# Designing a minibinder against an integron gene cassette protein

The starting design is an 80-residue helical minibinder that rests its third and fourth helices against the target, a bacterial integron gene cassette protein. Every structure and outcome here is computed, and none comes from a binding measurement.

Target: MARIVGNIGVKNIRFTKDKIYFELKDGREIGAPLDWFPRLKNASPEERENYYLTANGTGVHWESLDEDISIKYLLREQFCLLDATTERLKA

Starting design: SPLTLRDLIDIALNAKSVEEARREAKKLVKGVPEKYQRDVITHTTFLFKAMQRGDIKGAMHAIDELETILELIEEEEAAQ

Here is the predicted structure of the unmutated complex.
Amino acid sequence: MARIVGNIGVKNIRFTKDKIYFELKDGREIGAPLDWFPRLKNASPEERENYYLTANGTGVHWESLDEDISIKYLLREQFCLLDATTERLKA
Amino acid sequence: SPLTLRDLIDIALNAKSVEEARREAKKLVKGVPEKYQRDVITHTTFLFKAMQRGDIKGAMHAIDELETILELIEEEEAAQ
């Protein structure tokens, strides 16, 4: 088995003006720009709160907005950003 | 599990409508634990819609969720 099934379930979702944040059951918090999800960015507060979790909480689906967010995919993108940040901190 | 990521991607690539994609996904999930059936159907139909509108990022999110669900199913079957 070449893949580790992560236990990274969403506990809470919150929005700021420019970002969406996912609190995970393992204690981490992951943020992403709302610009990456235009339908979610332009949605009302009620539409943003009308979601359900999939795959034991690793996926979030907004049926009315036709948006999907995968925590696993976001972690990969966060890792790429951290690599760039880590390089700047080496100095 | 006989259900594969390729089976689900093929539905999204070959369906002619979201209704067809949903119907085909419903056929494939009959052997899947009930708690995952909606999730598979949800992400497969979303994948179809994302592909139709050229939403590559959305498609990648859906594919990752489908892969995760298939891994969960596989783990449950191995534990039996």

Helix 3 runs from the target's Tyr52 and Thr54 toward an acidic stretch, Asp66 to Asp68. Helix 4 lies over the target's Ser70 and reaches Phe37, Tyr73 and Leu74. Each variant is compared with the reference, the best design up to that point.

## F46L + I69V + E75D

What do three smaller side chains do? The binder's Phe46 lies against target His61, Asp66, Glu67 and Asp68, while Ile69 touches target Ala55 and Glu75 has no lasting partner.

Predicted binding is greatly reduced. Asp75 pairs with target Arg3, but Leu46 misses target Glu67, and the binder's Arg53 loses its salt bridge to target Asp66. Losing the broad ring may matter, though no substitution is tested alone.

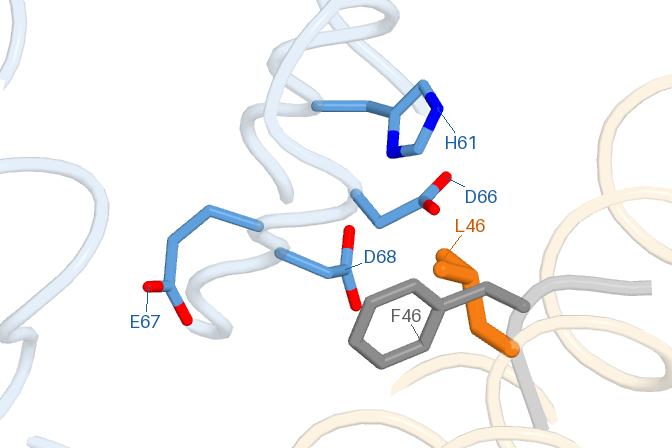
F46L beside target His61 and Asp66 to Asp68, with the old side chain gray, the new one orange and the target blue. Each close-up shows one of several predicted models, with close polar atoms joined by dashes; the description keeps to bonds found in a majority of the models.

## L72M

Can methionine stand in for the binder's Leu72, which rests on target Val5, Ala55 and Asn56?

The swap is predicted to impair binding. Met72 keeps the latter two but misses Val5, so branched leucine may fit this spot better.

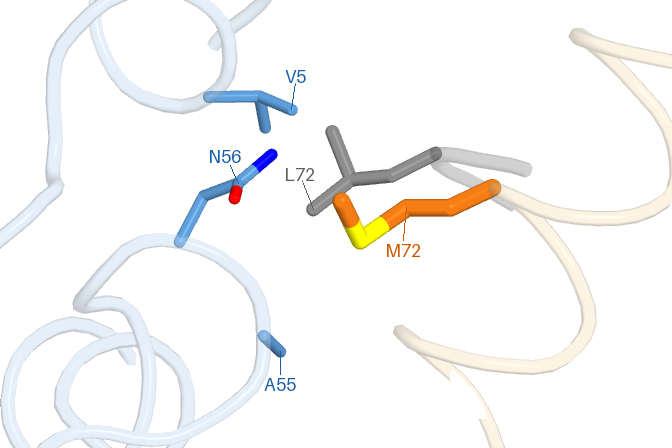
L72M with target Val5, Ala55 and Asn56.

## D64S

How does serine compare with the binder's Asp64, which touches target Tyr73 and forms a salt bridge with Arg76?

This variant is predicted to bind better and becomes the reference. Ser64 trades those contacts for a hydrogen bond to target Ser70, and the binder's Glu71 pairs with target Lys72. These gains apparently outweigh the lost bridge.

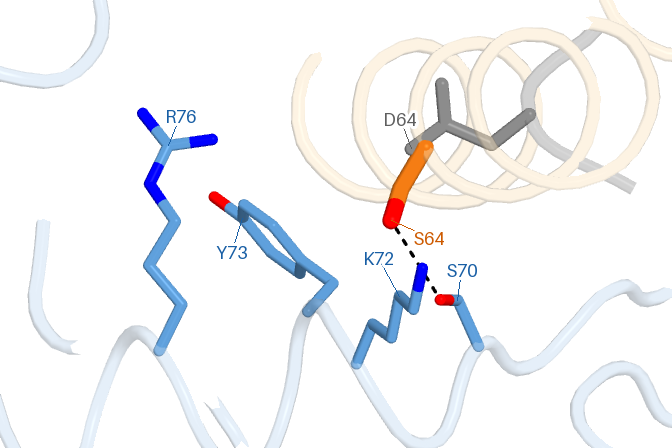
D64S with target Ser70, Lys72, Tyr73 and Arg76.

## K27A

Does it matter if the binder's Lys27, on helix 2 with no regular target contact, becomes alanine?

Predicted binding is essentially unchanged, and the reference stays. Alanine also sits clear of the target, which probably explains the result.

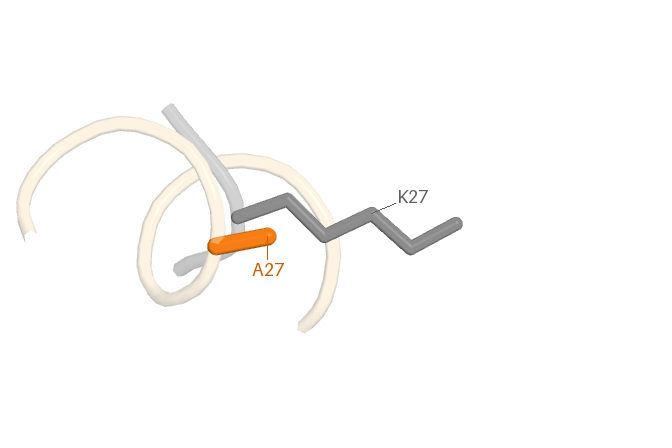
K27A, with no target residue near enough to draw.

## R38Y

What about tyrosine for the binder's Arg38, which leans on target Tyr52 and hydrogen-bonds to the Leu53 backbone?

The variant is far less likely to bind, by the model. No reliable bound arrangement emerges, so contacts cannot tell us why.

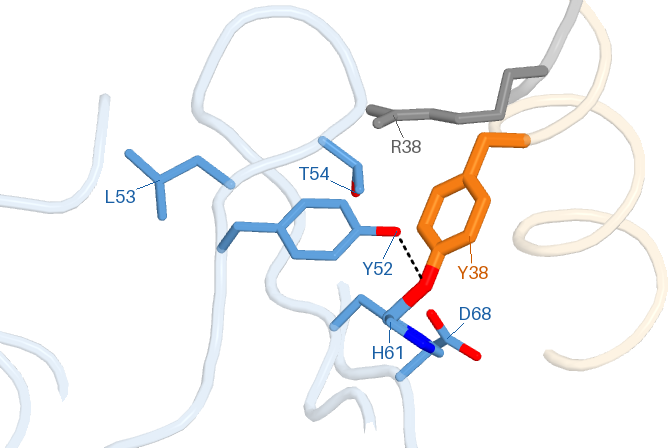
R38Y with target Tyr52, Leu53, Thr54, His61 and Asp68.

## H43F + K49E + A62S

How do these substitutions fare together? The binder's His43 hydrogen-bonds to target Thr54 and Asp68, Lys49 pairs with target Asp66, and Ala62 grazes target Asp68.

Predicted binding is sharply reduced, and the binder's placement becomes uncertain. Phenylalanine cannot make histidine's hydrogen bonds, and glutamate could repel target Asp66, but their effects cannot be separated.

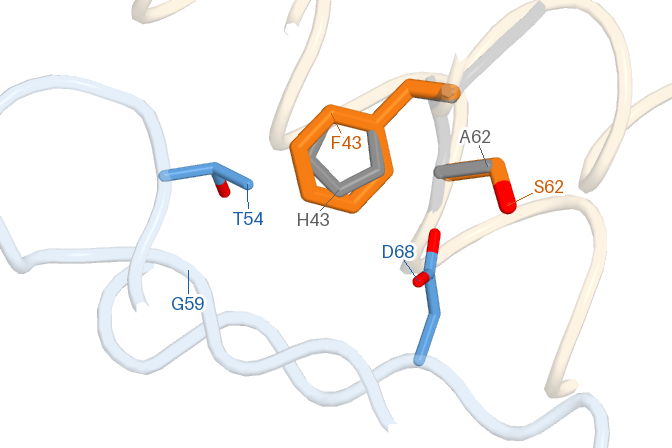
H43F and A62S, overlaid on the earlier design's pose, with target Thr54, Gly59 and Asp68.

## A62K

What happens when lysine replaces the binder's Ala62, which only brushes target Asp68?

The design is predicted to bind worse. Lys62 forms a salt bridge with that aspartate, but the binder's Phe46 loses target Glu67 and Asp68, and Thr42 stops packing against target Tyr52. The long side chain may crowd out better contacts.

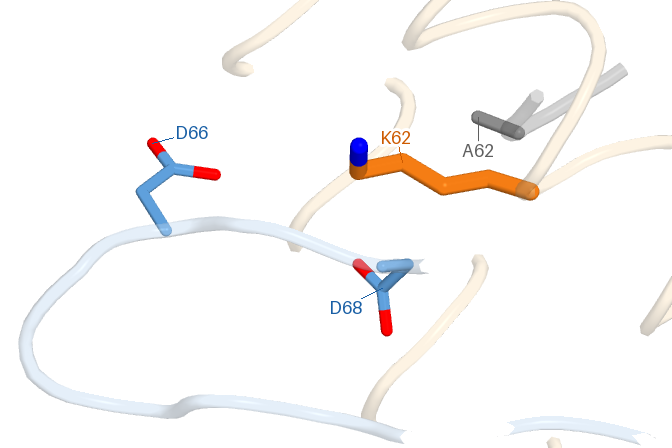
A62K with target Asp66 and Asp68.

## H43Y

Can tyrosine take over from the binder's His43, the hydrogen-bond partner of target Thr54 and Asp68?

It is predicted to impair binding severely. Tyr43 keeps both bonds and adds packing against Asp68, yet the binder's Thr42 no longer packs against target Tyr52. The larger ring may disturb helix 3, though the contacts hardly explain so large a drop.

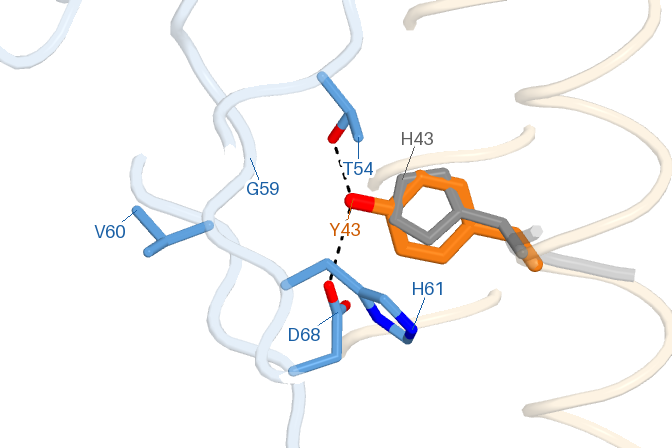
H43Y with target Thr54, Gly59, Val60, His61 and Asp68.

## S64D + E65N + I69T

What follows if aspartate returns alongside two other helix 4 substitutions? The binder's Ser64 hydrogen-bonds to target Ser70, Glu65 to target Thr58, Ser70 and the Gly59 backbone, and Ile69 touches target Ala55.

Predicted binding is improved, making this the reference. Asp64 bonds to target Ser70 and the Tyr73 backbone and pairs with Lys72 and Arg76. Asn65 bonds to target Asp68 and the Ile69 backbone, while Thr69 only skims target Ala55. A neutral amide may suit the acidic surroundings and let Asp64 settle differently, but the credit belongs to the set.

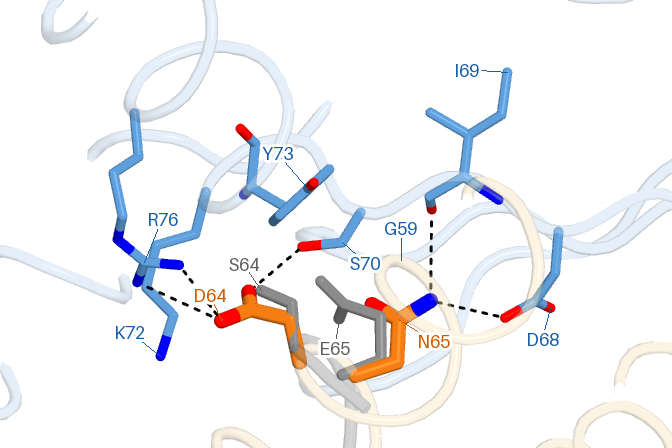
E65N and S64D with target Gly59, Asp68, Ile69, Ser70, Lys72, Tyr73 and Arg76.

## R38H

How does histidine do in place of the binder's Arg38, against target Tyr52 and the Leu53 backbone?

The variant is about as likely to bind, by the model, so arginine stays. His38 still meets Tyr52 without the backbone bond, suggesting that this bond is dispensable.

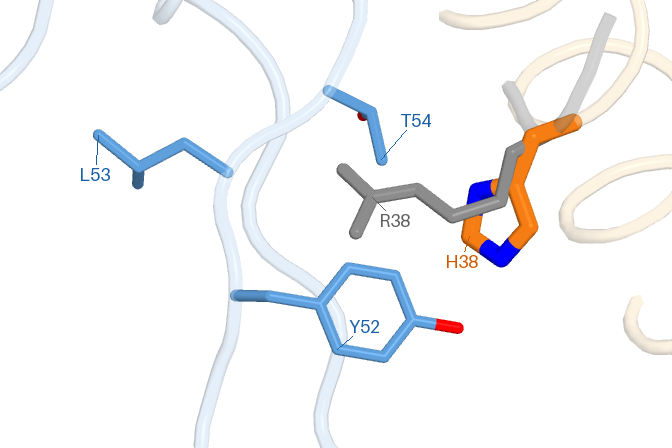
R38H with target Tyr52, Leu53 and Thr54.

## D64Y

What if tyrosine replaces the binder's Asp64, now engaged with target Ser70, Lys72, Tyr73 and Arg76?

Predicted binding holds steady, and the reference is kept. Tyr64 lies against the last three and hydrogen-bonds to Arg76. Its packing may offset the lost salt bridges, and as with serine, a negative charge looks optional.

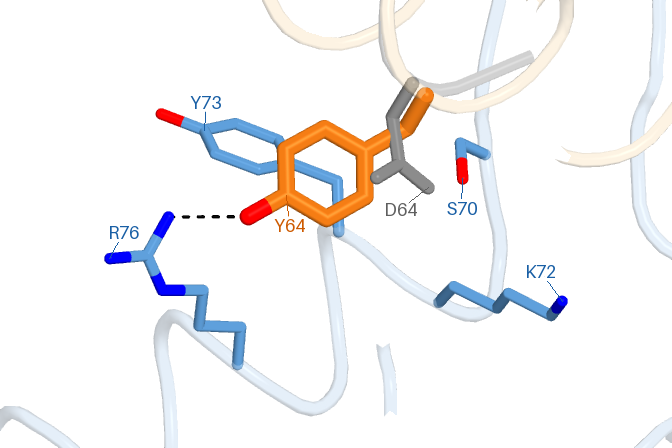
D64Y with target Ser70, Lys72, Tyr73 and Arg76.

## E67W

What does tryptophan do in place of the binder's Glu67, which just reaches target Lys72?

It makes no appreciable difference to predicted binding and is not adopted. Trp67 merely grazes target Arg76, so the position seems peripheral.

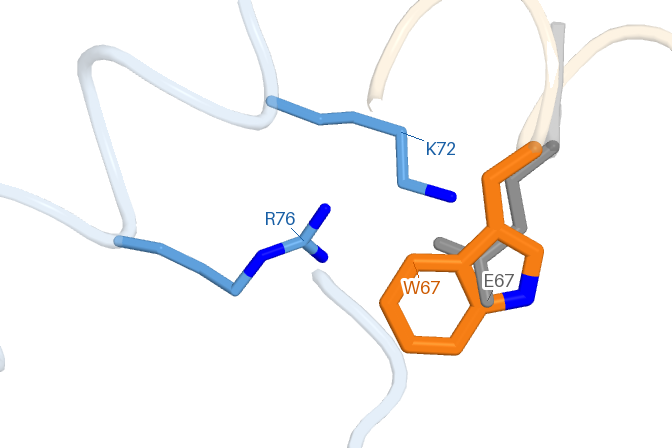
E67W with target Lys72 and Arg76.

## D39N

Is asparagine equivalent to the binder's Asp39, which sits on target Thr54 and hydrogen-bonds to the Ala55 backbone?

The variant is less likely to bind, by the model. Asn39 keeps Thr54 but loses the backbone bond, and the binder's Arg38 leaves target Tyr52. A carboxylate is probably the better acceptor for that backbone NH.

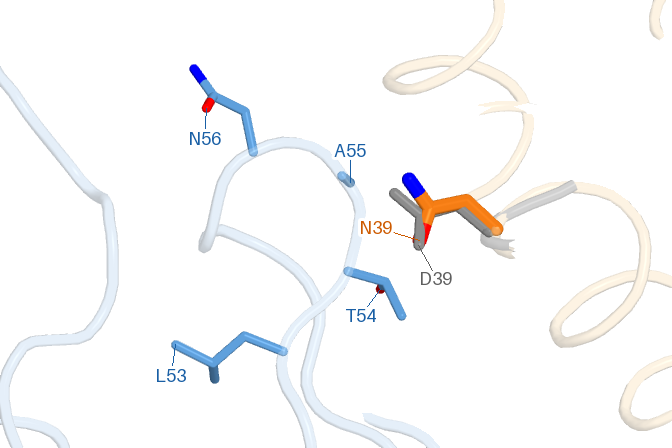
D39N with target Leu53, Thr54, Ala55 and Asn56.

## R22K

How does lysine compare with the binder's Arg22, a helix 2 residue in faint contact with target Glu63?

The two are predicted to bind similarly, so the reference stands. Lys22 finds no lasting partner, and the original contact likely contributes little.

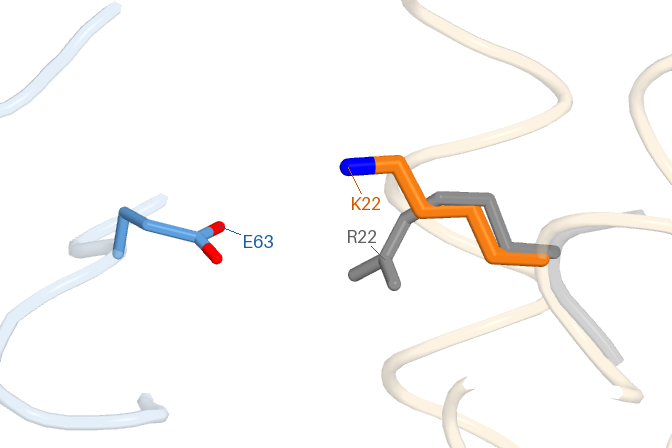
R22K with target Glu63.

## R38V

What does valine offer in place of the binder's Arg38, which reaches target Tyr52 and Leu53?

Predicted binding is reduced. Val38 holds on to neither, probably because it is too short.

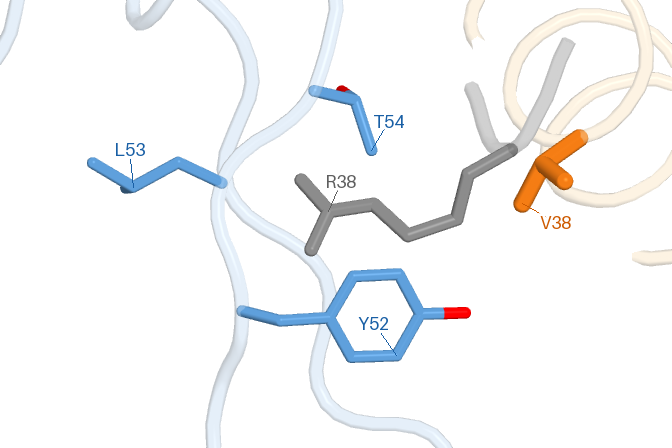
R38V with target Tyr52, Leu53 and Thr54.

## R38F

And phenylalanine, in the spot where the binder's Arg38 meets target Tyr52 and Leu53?

This variant is predicted to bind worse. Phe38 touches Tyr52, but the binder's Thr42 loses its hydrogen bond to that residue. With histidine tolerated and tyrosine not, six-membered rings may be an awkward fit.

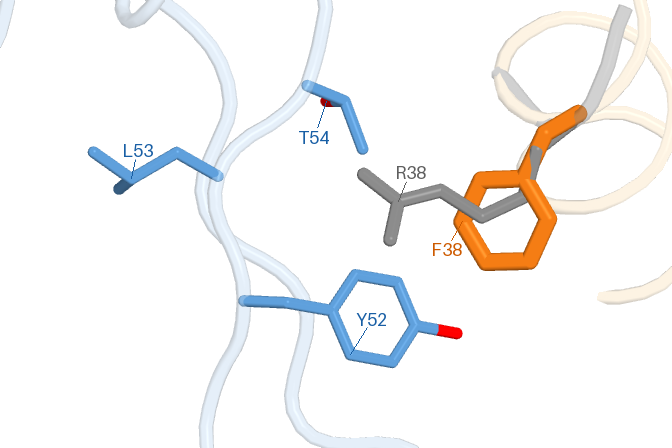
R38F with target Tyr52, Leu53 and Thr54.

## K57L

What comes of putting leucine at the binder's Lys57, which forms a salt bridge with target Glu77?

The substitution is predicted to improve binding and is carried forward. Leu57 rests on target Trp36, and the binder's His61 regains contact with target Phe37. Covering this aromatic patch is plausibly worth more than the charge pair.

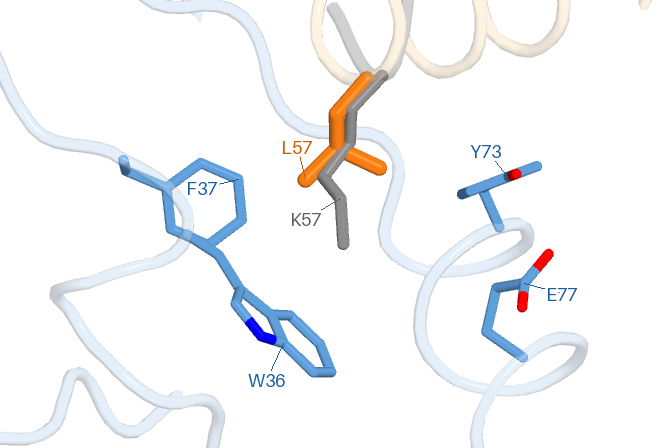
K57L with target Trp36, Phe37, Tyr73 and Glu77.

## K30E + R38Q + N65E

How does this combination compare? The binder's Lys30 has no regular partner, Arg38 meets target Tyr52 and Leu53, and Asn65 bonds to target Asp68 and the Ile69 backbone.

The variant is predicted to bind much worse. The binder shifts, Gln38 loses hold of the target, and Glu30 stays clear of it. Glu65 bonds to target Thr54 but sits near the like-charged Asp68, while the binder's His43 loses its Thr54 bond. Repulsion and lost packing could both contribute.

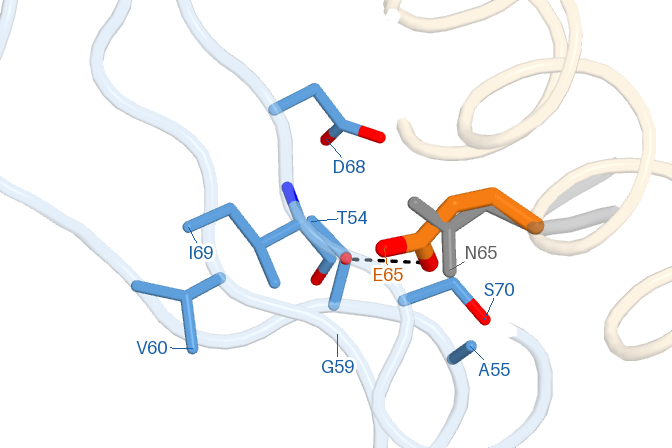
N65E with target Thr54, Ala55, Gly59, Val60, Asp68, Ile69 and Ser70.

## The resulting design

The best design overall is the K57L variant, which differs from the start by K57L + E65N + I69T. It has a confidently modelled interface and is predicted to bind far better than the starting design.

Final design: SPLTLRDLIDIALNAKSVEEARREAKKLVKGVPEKYQRDVITHTTFLFKAMQRGDILGAMHAIDNLETTLELIEEEEAAQ

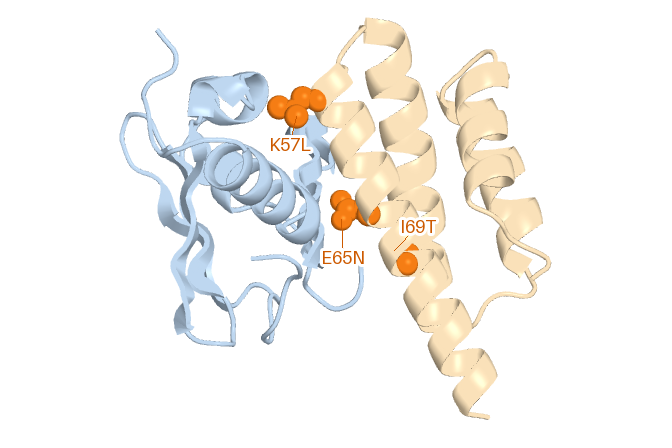
The final complex, with the target pale blue, the binder pale orange and side chains that differ from the start as orange spheres.

## What this target wants from a binder

On binder helix 3, the predictions favor arginine or histidine at 38 against target Tyr52, aspartate at 39 for the target's Ala55 backbone, and histidine at 43 between target Thr54 and Asp68. The binder's Thr42, Phe46, Lys49 and Arg53 also carry the interface, though none is tested alone. Thr42 packs against target Tyr52, and every variant seen to lose that packing is predicted to bind worse. Phe46 spreads its ring over the acidic stretch, while Lys49 and Arg53 supply positive charge for target Asp66.

On binder helix 4, the predictions favor leucine at 57 against target Trp36 and leucine at 72 beside target Ala55 and Asn56, with the binder's untested His61 nestled among the target's hydrophobic residues. Position 64 accepts varied side chains that can hydrogen-bond. Asparagine at 65 is favored as part of a set with Asp64 and Thr69.

The predictions argue against tyrosine, phenylalanine or valine at binder position 38, asparagine at 39, tyrosine at 43, lysine at 62 and methionine at 72. An added salt bridge is no guarantee of better predicted binding, especially when existing packing is lost with it.